Antibody recognition of a DUF1254 domain-containing protein

The target, a DUF1254 domain-containing protein from Novosphingobium arvoryzae, presents a site where long, charged side chains lie among hydrophobic ones on helices, strands and loops. An antibody Fv must cover the nonpolar surface without leaving buried charges unpaired. All structures and binding outcomes here are computed predictions, not measurements.

Target sequence: MNAGLKYALAFALAAGAGHVGTIVAAPFAIMHVVTGKMSQDRTAINRFVFGERVTQNSRNVVRPSPDLAYSSCVYDLSEGPLLVTAPPSPDNGYVSLSVFDARTDNTAVFDSSQFPQGIRFVLAREGQAVAGGDPVVRTSHDTGVILDRRLAPTAERFAAVDKARRMNSCAPL

Starting Fv: VH: QVQLQESGPGLVAPSQSLSITCTVSGFSLTDYAVNWVRQPPGKGLEWLGMIWYDGDTNYNSALKSRLSISKDNSKSQVFLKMNSLHTDDTARYYCARLTPPPKGYWGQGTTVTVSS VL: DIVLTQSPASLSASVGETVTITCRASGNVFTGLAWYQQKQGKSPQLLVYYARNLADGVPSRFSGSGSGTQYSLKINSLQPDDFGSYYCQHQTYSSATFGGGTKLEIK

The predicted pose of the binder on its target:
Amino acid sequence: MNAGLKYALAFALAAGAGHVGTIVAAPFAIMHVVTGKMSQDRTAINRFVFGERVTQNSRNVVRPSPDLAYSSCVYDLSEGPLLVTAPPSPDNGYVSLSVFDARTDNTAVFDSSQFPQGIRFVLAREGQAVAGGDPVVRTSHDTGVILDRRLAPTAERFAAVDKARRMNSCAPL
Amino acid sequence: QVQLQESGPGLVAPSQSLSITCTVSGFSLTDYAVNWVRQPPGKGLEWLGMIWYDGDTNYNSALKSRLSISKDNSKSQVFLKMNSLHTDDTARYYCARLTPPPKGYWGQGTTVTVSS
Amino acid sequence: DIVLTQSPASLSASVGETVTITCRASGNVFTGLAWYQQKQGKSPQLLVYYARNLADGVPSRFSGSGSGTQYSLKINSLQPDDFGSYYCQHQTYSSATFGGGTKLEIK
């Protein structure tokens, strides 16, 4: 094999491996940074953190909707599955819970149109044993985030929604 | 460590007012609601009311006209006031952080006797 | 306003027996029901939250069940330390209520 061809092939393989490695690793790195911020530098794991009302100028990197109240639970399943609950909002207001895995993929969504009486499910790693009749969301990784979104377009609606969302739970089963 | 401790007058005359102070530690009153619960001797638990992180209050509807709950965030204190006392208000009074689960934190309670 | 009705009001049982305490709500509480234990002279302690989840440190011989308006607390293999009173409780963001209580006496 020609020496020049040998070096050209080795370079192409190395570039290809580096590109694939970056694509595979990037979502995990992004999720690690995002969950660090959402969990108050990892002091709030397996519990909800409640975002402030979106009425200040949007100086954050993420562009939140001013009509929504946001809450998050950065989760860690290494010690077992979690029970996740979100009670209804006042006046049957919109509620959704989205489950994001360690790769930033949205693996499940529950909302108040499906569950007007409140949202309740178990979050578990694949292979973890879960007893009971609750819906189960399974993930292939131990870490990720659950995002709670509630309709709260005015200050008055936000005040009522804010108290209801504080009844959310994200805790060991 | 999360702790709640009640301090009250012990003995109060009928028709007077009751004031009890709940002093909390290990958490901020700007983050959690605090509840008041009483238990008459030999009887069950009765929820009186609560105060939210922002100072909003909710009361037991049967007692609402006689109850007032307030707080001082900087002193980590929650106050219960009950007017127009009757002997039936004799009870052990608790303050408690009841939400969120899986933990509930209660004070040891303070006994208030309403008697002439 | 939700009213919680417990039964029985009192119960006697022997060590090793299984007992069941019930709580009926006047309206649907959507599994938002807790169980508390209170030993004589002590503050209440949380046993069960969200109808069936055990609080930290609670032995697995305790179990909660139910949905809608009908809920139960079951104590398997009754121990001497289980003597006391049991209360169901429901809380929303704007109200709370307790059941009337069940006094459990060990024979």
């Amino acid at each position: 094999m020609n020496a020049g061809l040998k070096y050209a092939l080795a370079f192409a393989l190395a570039a290809g491996a580096g590109h694939v490695g970056t694509i595979v690793a990037a979502p995990f790195a992004i999720m690690h940074v995002v969950t660090g911020k959402m969990s108050q530098d990892r002091t709030a794991i397996n519990r909800f953190v409640f975002g402030e009302r979106v009425t200040q100028n949007s100086r954050n990197v993420v562009r939140p909707s001013p009509d929504l109240a946001y809450s998050s639970c950065v989760y860690d399943l290494s010690e077992g599955p979690l029970l996740v609950t979100a009670p209804p909002s006042p006046d049957n207001g919109y509620v959704s819970l989205s489950v994001f895995d360690a790769r930033t993929d949205n693996t499940a969504v529950f909302d108040s149109s499906q569950f007007p009486q409140g949202i309740r499910f178990v979050l578990a790693r694949e292979g973890q044993a879960v007893a009971g009749g609750d819906p189960v969301v399974r993930t292939s990784h131990d870490t990720g985030v659950i995002l709670d979104r509630r309709l709260a377009p005015t200050a008055e609606r936000f005040a009522a929604v804010d108290k209801a969302r504080r009844m959310n739970s994200c805790a060991p089963l | 460590q999360v702790q709640l401790q009640e301090s009250g007058p012990g003995l109060v005359a009928p028709s007077q007012s009751l004031s009890i102070t709940c002093t909390v530690s290990g958490f901020s009153l700007t983050d959690y609601a605090v509840n008041w619960v009483r238990q008459p001797p030999g009887k069950g638990l009765e929820w009186l009311g609560m105060i939210w992180y922002d100072g909003d209050t909710n009361y037991n509807s049967a007692l609402k006209s006689r109850l007032s709950i307030s707080k001082d965030n900087s002193k980590s204190q929650v106050f219960l006031k009950m007017n127009s006392l009757h002997t039936d208000d004799t009870a052990r009074y608790y303050c408690a952080r009841l939400t969120p689960p899986p933990k509930g934190y209660w004070g040891q309670g303070t006994t208030v006797t309403v008697s002439s | 306003d939700i009213v919680l009705t417990q039964s029985p009001a009192s119960l006697s049982a022997s060590v090793g027996e299984t007992v069941t305490i019930t709580c009926r709500a006047s309206g649907n509480v959507f599994t938002g029901l807790a169980w508390y234990q209170q030993k004589q002279g002590k503050s209440p302690q949380l046993l069960v939250y969200y109808a069936r989840n055990l609080a930290d440190g609670v032995p697995s011989r305790f179990s909660g069940s139910g949905s809608g308006t009908q809920y139960s607390l079951k104590i398997n293999s009754l121990q001497p330390d289980d003597f006391g009173s049991y209360y169901c409780q429901h809380q929303t963001y704007s109200s709370a209520t307790f059941g009337g209580g069940t006094k459990l006496e060990i024979k």

Numbering is sequential along each chain. Antibody residues are marked heavy or light, and unmarked residues belong to the target. Each step modifies the running best, initially the starting Fv, and is compared with it.

Step 1. Light Thr92, which grazes Met167 from CDR-L3, is changed to Met. The variant comes out behind in the prediction. The longer side chain finds no stable partner, and heavy Trp52 loses contact with Arg166, suggesting that the added length disturbs the neighboring fit.

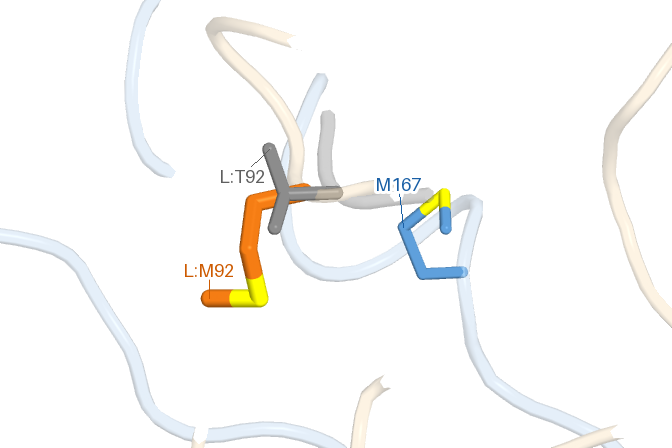
Light Thr92 to Met beside Met167, with the old side chain gray, the new one orange and target residues blue. Dashes in these pictures mark polar contacts in a single prediction; only those that persist from model to model count as bonds in the text.

Step 2. Light Tyr49 and light Tyr93 both become Phe. The first hydrogen-bonds to the Pro172 backbone, while the second rests against Pro90, Lys163 and Ala164. The calculation disfavors the pair. Light Phe93 keeps its contacts but light Phe49 has no steady ones, so the lost hydrogen bond is the likelier cause, though neither mutation is tested alone.

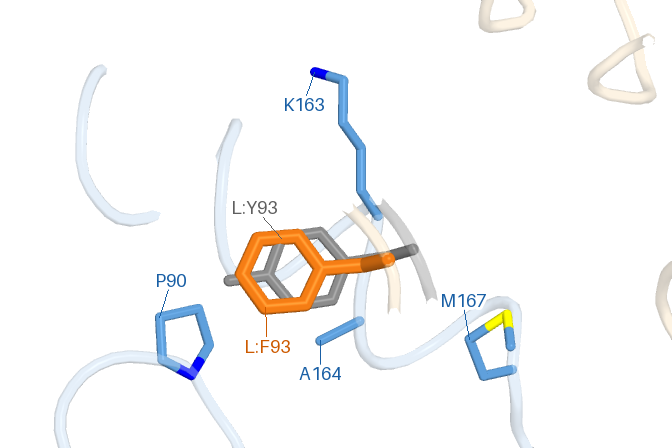
Light Tyr93 to Phe with Pro90, Lys163, Ala164 and Met167.

Step 3. Heavy Trp52 to Tyr is combined with light Thr92 to Val. The indole lies against Lys163 and Arg166, and the threonine brushes Met167. The result is predicted to be severely damaging, and the antibody can no longer be placed reliably. A smaller ring may cover the two basic side chains poorly, but the valine could also contribute.

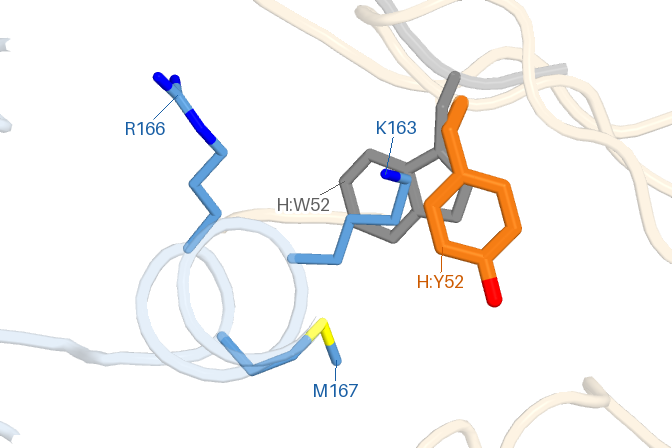
Heavy Trp52 to Tyr, overlaid on the earlier pose, with Lys163, Arg166 and Met167.

Step 4. Heavy Thr99, in contact with Met167 from CDR-H3, becomes Ile. This is computed to be favorable, and the variant becomes the running best. Isoleucine keeps the contact, while light Gln91 now also meets Met167, light Asn28 reaches Gln117 and light Phe30 meets Arg120. Replacing a hydroxyl with hydrocarbon probably gives the methionine a better-matched neighbor.

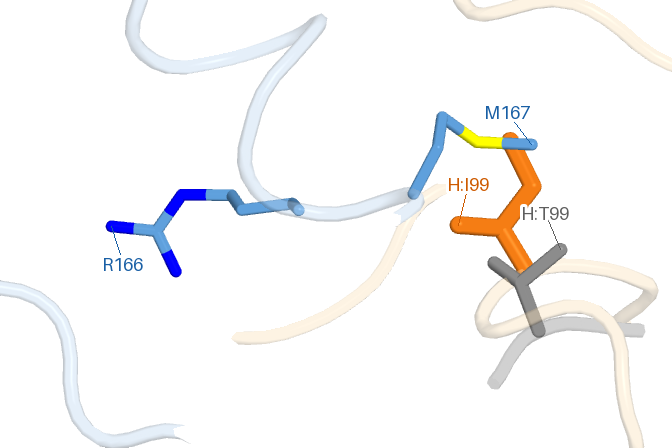
Heavy Thr99 to Ile with Arg166 and Met167.

Step 5. Heavy Asp54 to Asn accompanies light Tyr50 to Asp. The aspartate forms a salt bridge with Lys163; the tyrosine covers Leu83, Thr85 and Ser169 and shares a backbone hydrogen bond with Arg120. The variant scores far below the running best. Heavy Asn54 only skims Lys163, and light Asp50 retains just the backbone bond. Losing either the ion pair or the ring's packing could explain the decline.

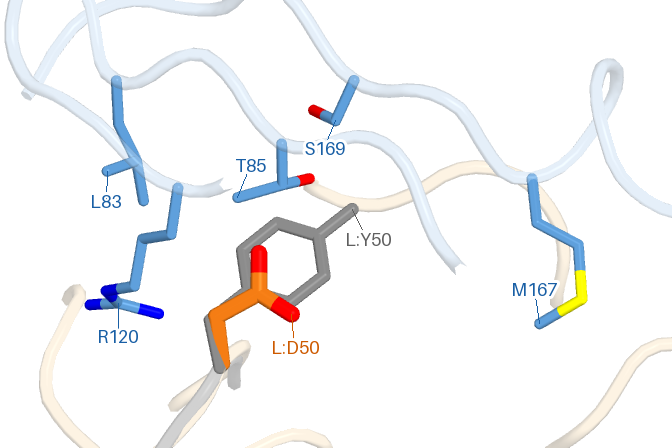
Light Tyr50 to Asp with Leu83, Thr85, Arg120, Met167 and Ser169.

Step 6. Heavy Trp52, lying against Lys163 and Arg166, becomes Asp, and heavy Ile99, against Met167, becomes Val. The calculation strongly disfavors this design and yields no dependable binding geometry. A carboxylate might seem suited to two basic residues, but both mutations remove nonpolar surface, which probably matters more here.

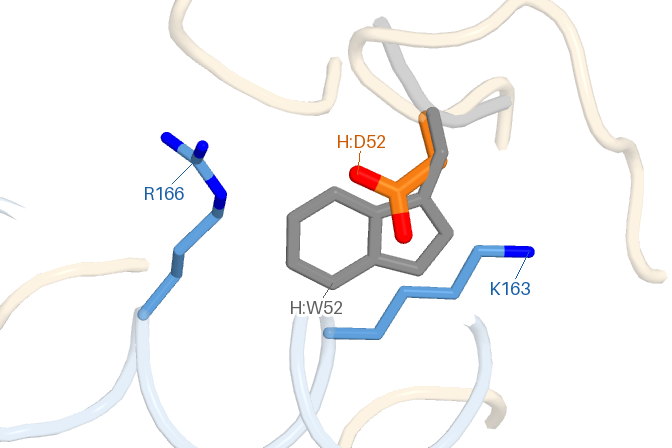
Heavy Trp52 to Asp with Lys163 and Arg166.

Step 7. Heavy Trp52 to Ser, again beside Lys163 and Arg166, is paired with heavy Pro101 to Ile, where the proline has no lasting target contact. The variant falls far behind in the prediction, its placement uncertain. Every replacement of heavy Trp52 has come with a second mutation, yet their shared outcome suggests that the broad indole anchors the complex.

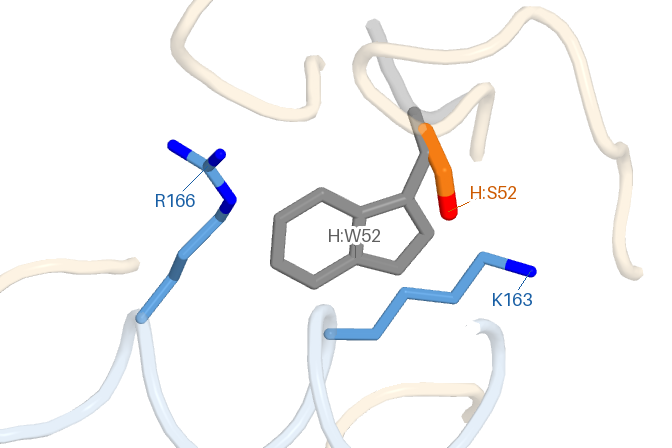
Heavy Trp52 to Ser with Lys163 and Arg166.

Step 8. Light Thr31, at the fringe of Thr85, Pro87 and Ile119, becomes Phe. The mutation is predicted to be tolerated, with no clear gain, and is not kept. The ring spreads over Thr85, Pro87 and the stretch from Gln117 to Arg120, while light Gln91 loses Met167. Covering more of this patch apparently adds little overall.

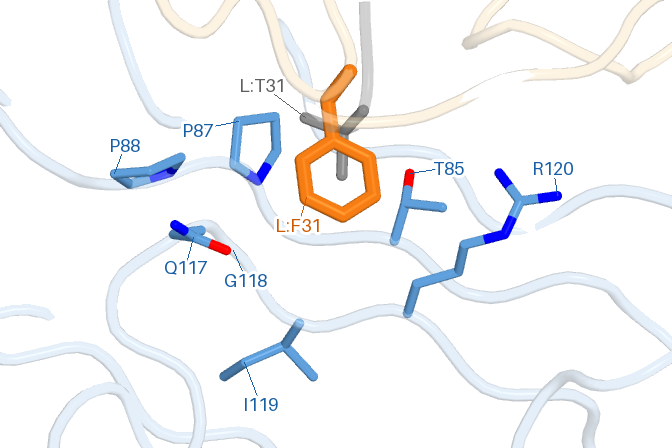
Light Thr31 to Phe with Thr85, Pro87, Pro88 and Gln117 through Arg120.

Step 9. Light Phe30 to Trp is made with light Tyr50 to Arg. Both old residues contact Arg120, and the tyrosine also covers Leu83, Thr85 and Ser169. The variant scores about level with the running best, which stands. Light Trp30 adds a backbone hydrogen bond with Arg120. Light Arg50 preserves the packing and hydrogen-bonds to Ser169 and the Leu83 backbone, so this position seems not to require a ring.

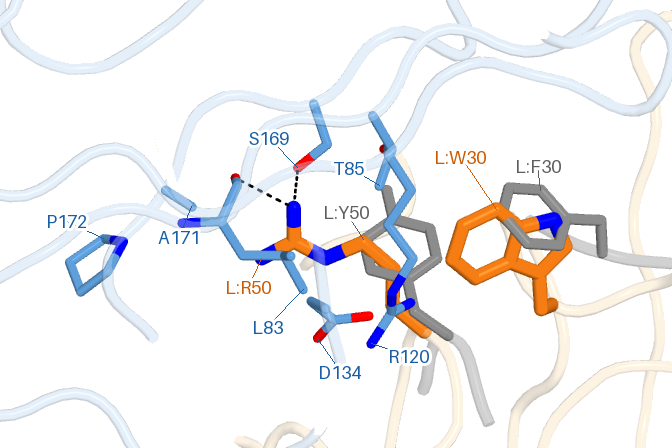
Light Tyr50 to Arg and light Phe30 to Trp with Leu83, Thr85, Arg120, Asp134, Ser169, Ala171 and Pro172.

Step 10. Heavy Pro102, which has no steady target contact, becomes Arg, and light Tyr50, over Leu83, Thr85 and Ser169, again becomes Asp. The pair comes out far ahead in the prediction and is carried forward. Light Asp50 hydrogen-bonds to Thr85 and Ser169, whose hydroxyls suit a carboxylate, and light Arg52 moves clear of the like-charged Arg120. Heavy Arg102 merely brushes Ala171 and Pro172. The credit cannot be divided, but the contrast with step 5 suggests that light Asp50 depends on its context, perhaps on heavy Arg102 or an intact heavy Asp54 salt bridge.

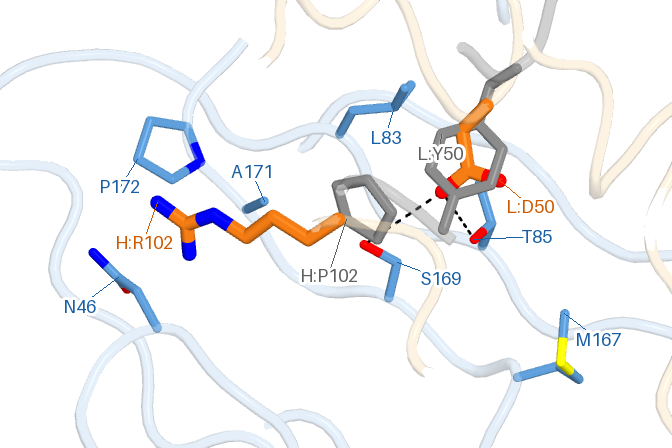
Light Tyr50 to Asp and heavy Pro102 to Arg with Asn46, Leu83, Thr85, Met167, Ser169, Ala171 and Pro172.

Step 11. Light Phe30, now sharing a backbone hydrogen bond with Arg120, becomes Leu. This is computed to be unfavorable. Leucine touches Arg120 without that bond, light Arg52 returns toward Arg120, and contacts with Pro87 and Ala171 disappear. The aromatic ring may help seat the light chain.

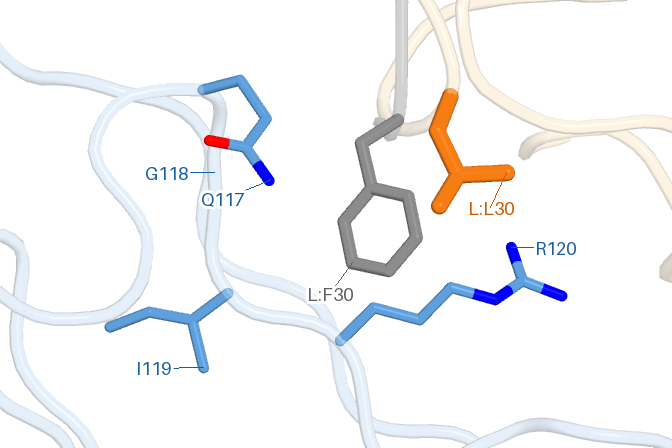
Light Phe30 to Leu with Gln117 through Arg120.

Step 12. Light Asn28 to Lys joins light Thr31 to Asp. The asparagine lies against Gln117, and the threonine against Thr85, Pro87 and Gly118. The combination is predicted to be highly damaging. Light Asp31 gains a salt bridge with Arg120 but sits near Asp134, while light Lys28 hardly reaches Gln117. Repulsion from Asp134 may offset the new ion pair, though the lysine could share the blame.

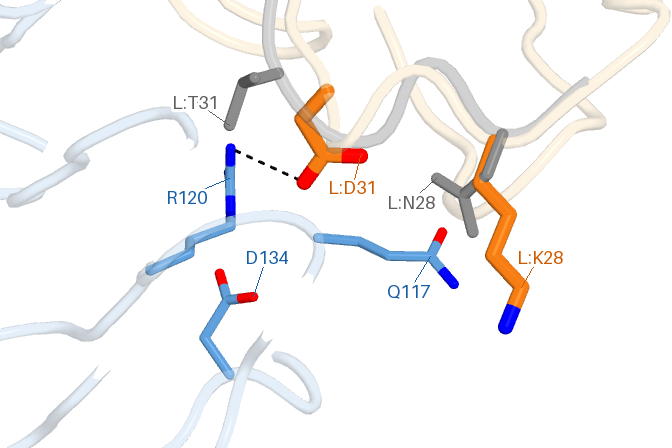
Light Thr31 to Asp and light Asn28 to Lys, with the old binder overlaid on the new pose, near Gln117, Arg120 and Asp134.

Step 13. Light Thr31, against Thr85, Pro87 and Gly118, becomes Ile. The calculation is essentially indifferent, and the running best is unchanged. Isoleucine touches the same residues. As in step 8, extra hydrophobic bulk here seems to bring no net benefit.

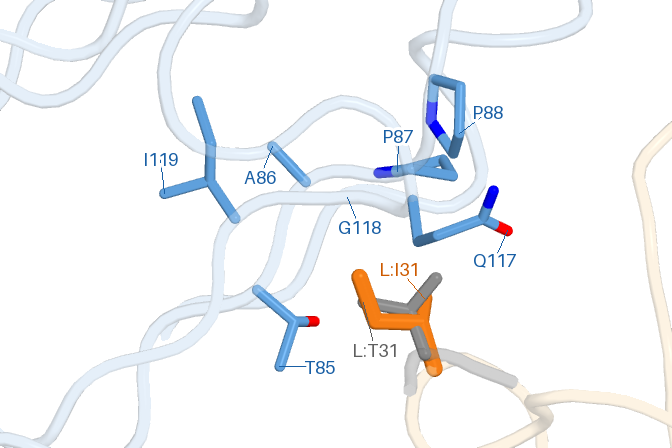
Light Thr31 to Ile with Thr85 through Pro88 and Gln117 through Ile119.

Step 14. Light Thr31 to Gly is combined with light Asn53 to Val. The threonine contacts Thr85, Pro87 and Gly118; the asparagine touches Leu83 and hydrogen-bonds to the Pro172 backbone. The pair is predicted to be advantageous and is kept. Light Gly31 forms a backbone hydrogen bond with Arg120, light Val53 stays against Leu83, and heavy Tyr53 and heavy Ile99 gain contact with Arg166. Glycine may permit a closer backbone approach, and valine is a natural partner for leucine, but their effects are not separated.

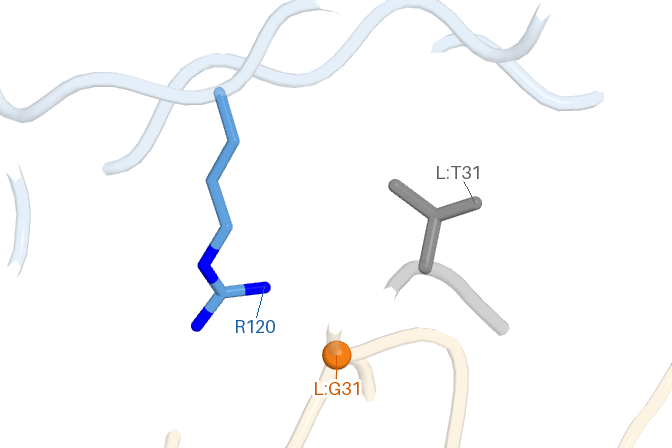
Light Thr31 to Gly, with the old binder overlaid on the new pose, beside Arg120.

The design from step 14 is the best overall, scoring far above the start with a confidently predicted interface. It carries heavy Ile99, heavy Arg102, light Gly31, light Asp50 and light Val53.

Final Fv: VH: QVQLQESGPGLVAPSQSLSITCTVSGFSLTDYAVNWVRQPPGKGLEWLGMIWYDGDTNYNSALKSRLSISKDNSKSQVFLKMNSLHTDDTARYYCARLIPPRKGYWGQGTTVTVSS VL: DIVLTQSPASLSASVGETVTITCRASGNVFGGLAWYQQKQGKSPQLLVYDARVLADGVPSRFSGSGSGTQYSLKINSLQPDDFGSYYCQHQTYSSATFGGGTKLEIK

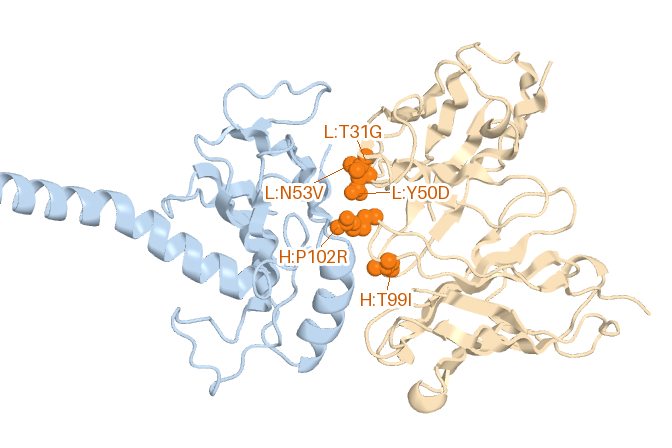
The final complex, with the target pale blue, the binder pale orange and side chains that differ from the start as orange spheres.

The predictions favor a binder that grips the helix bearing Lys163, Arg166 and Met167. Heavy Trp52 and Tyr53 and light Tyr93 supply aromatic surface, heavy Asp54 and Asp56 pair with Lys163, and heavy Ile99 provides a nonpolar partner for Met167. Across the neighboring strands, the calculation favors an aromatic residue at light 30, glycine at light 31 together with valine at light 53, and light Asp50 bonded to Ser169 in the company of heavy Arg102. It disfavors methionine at light 92 and leucine at light 30. On the evidence of paired mutations, it also argues against shrinking heavy Trp52, neutralizing heavy Asp54, removing the light Tyr49 hydroxyl or placing an acid near Asp134.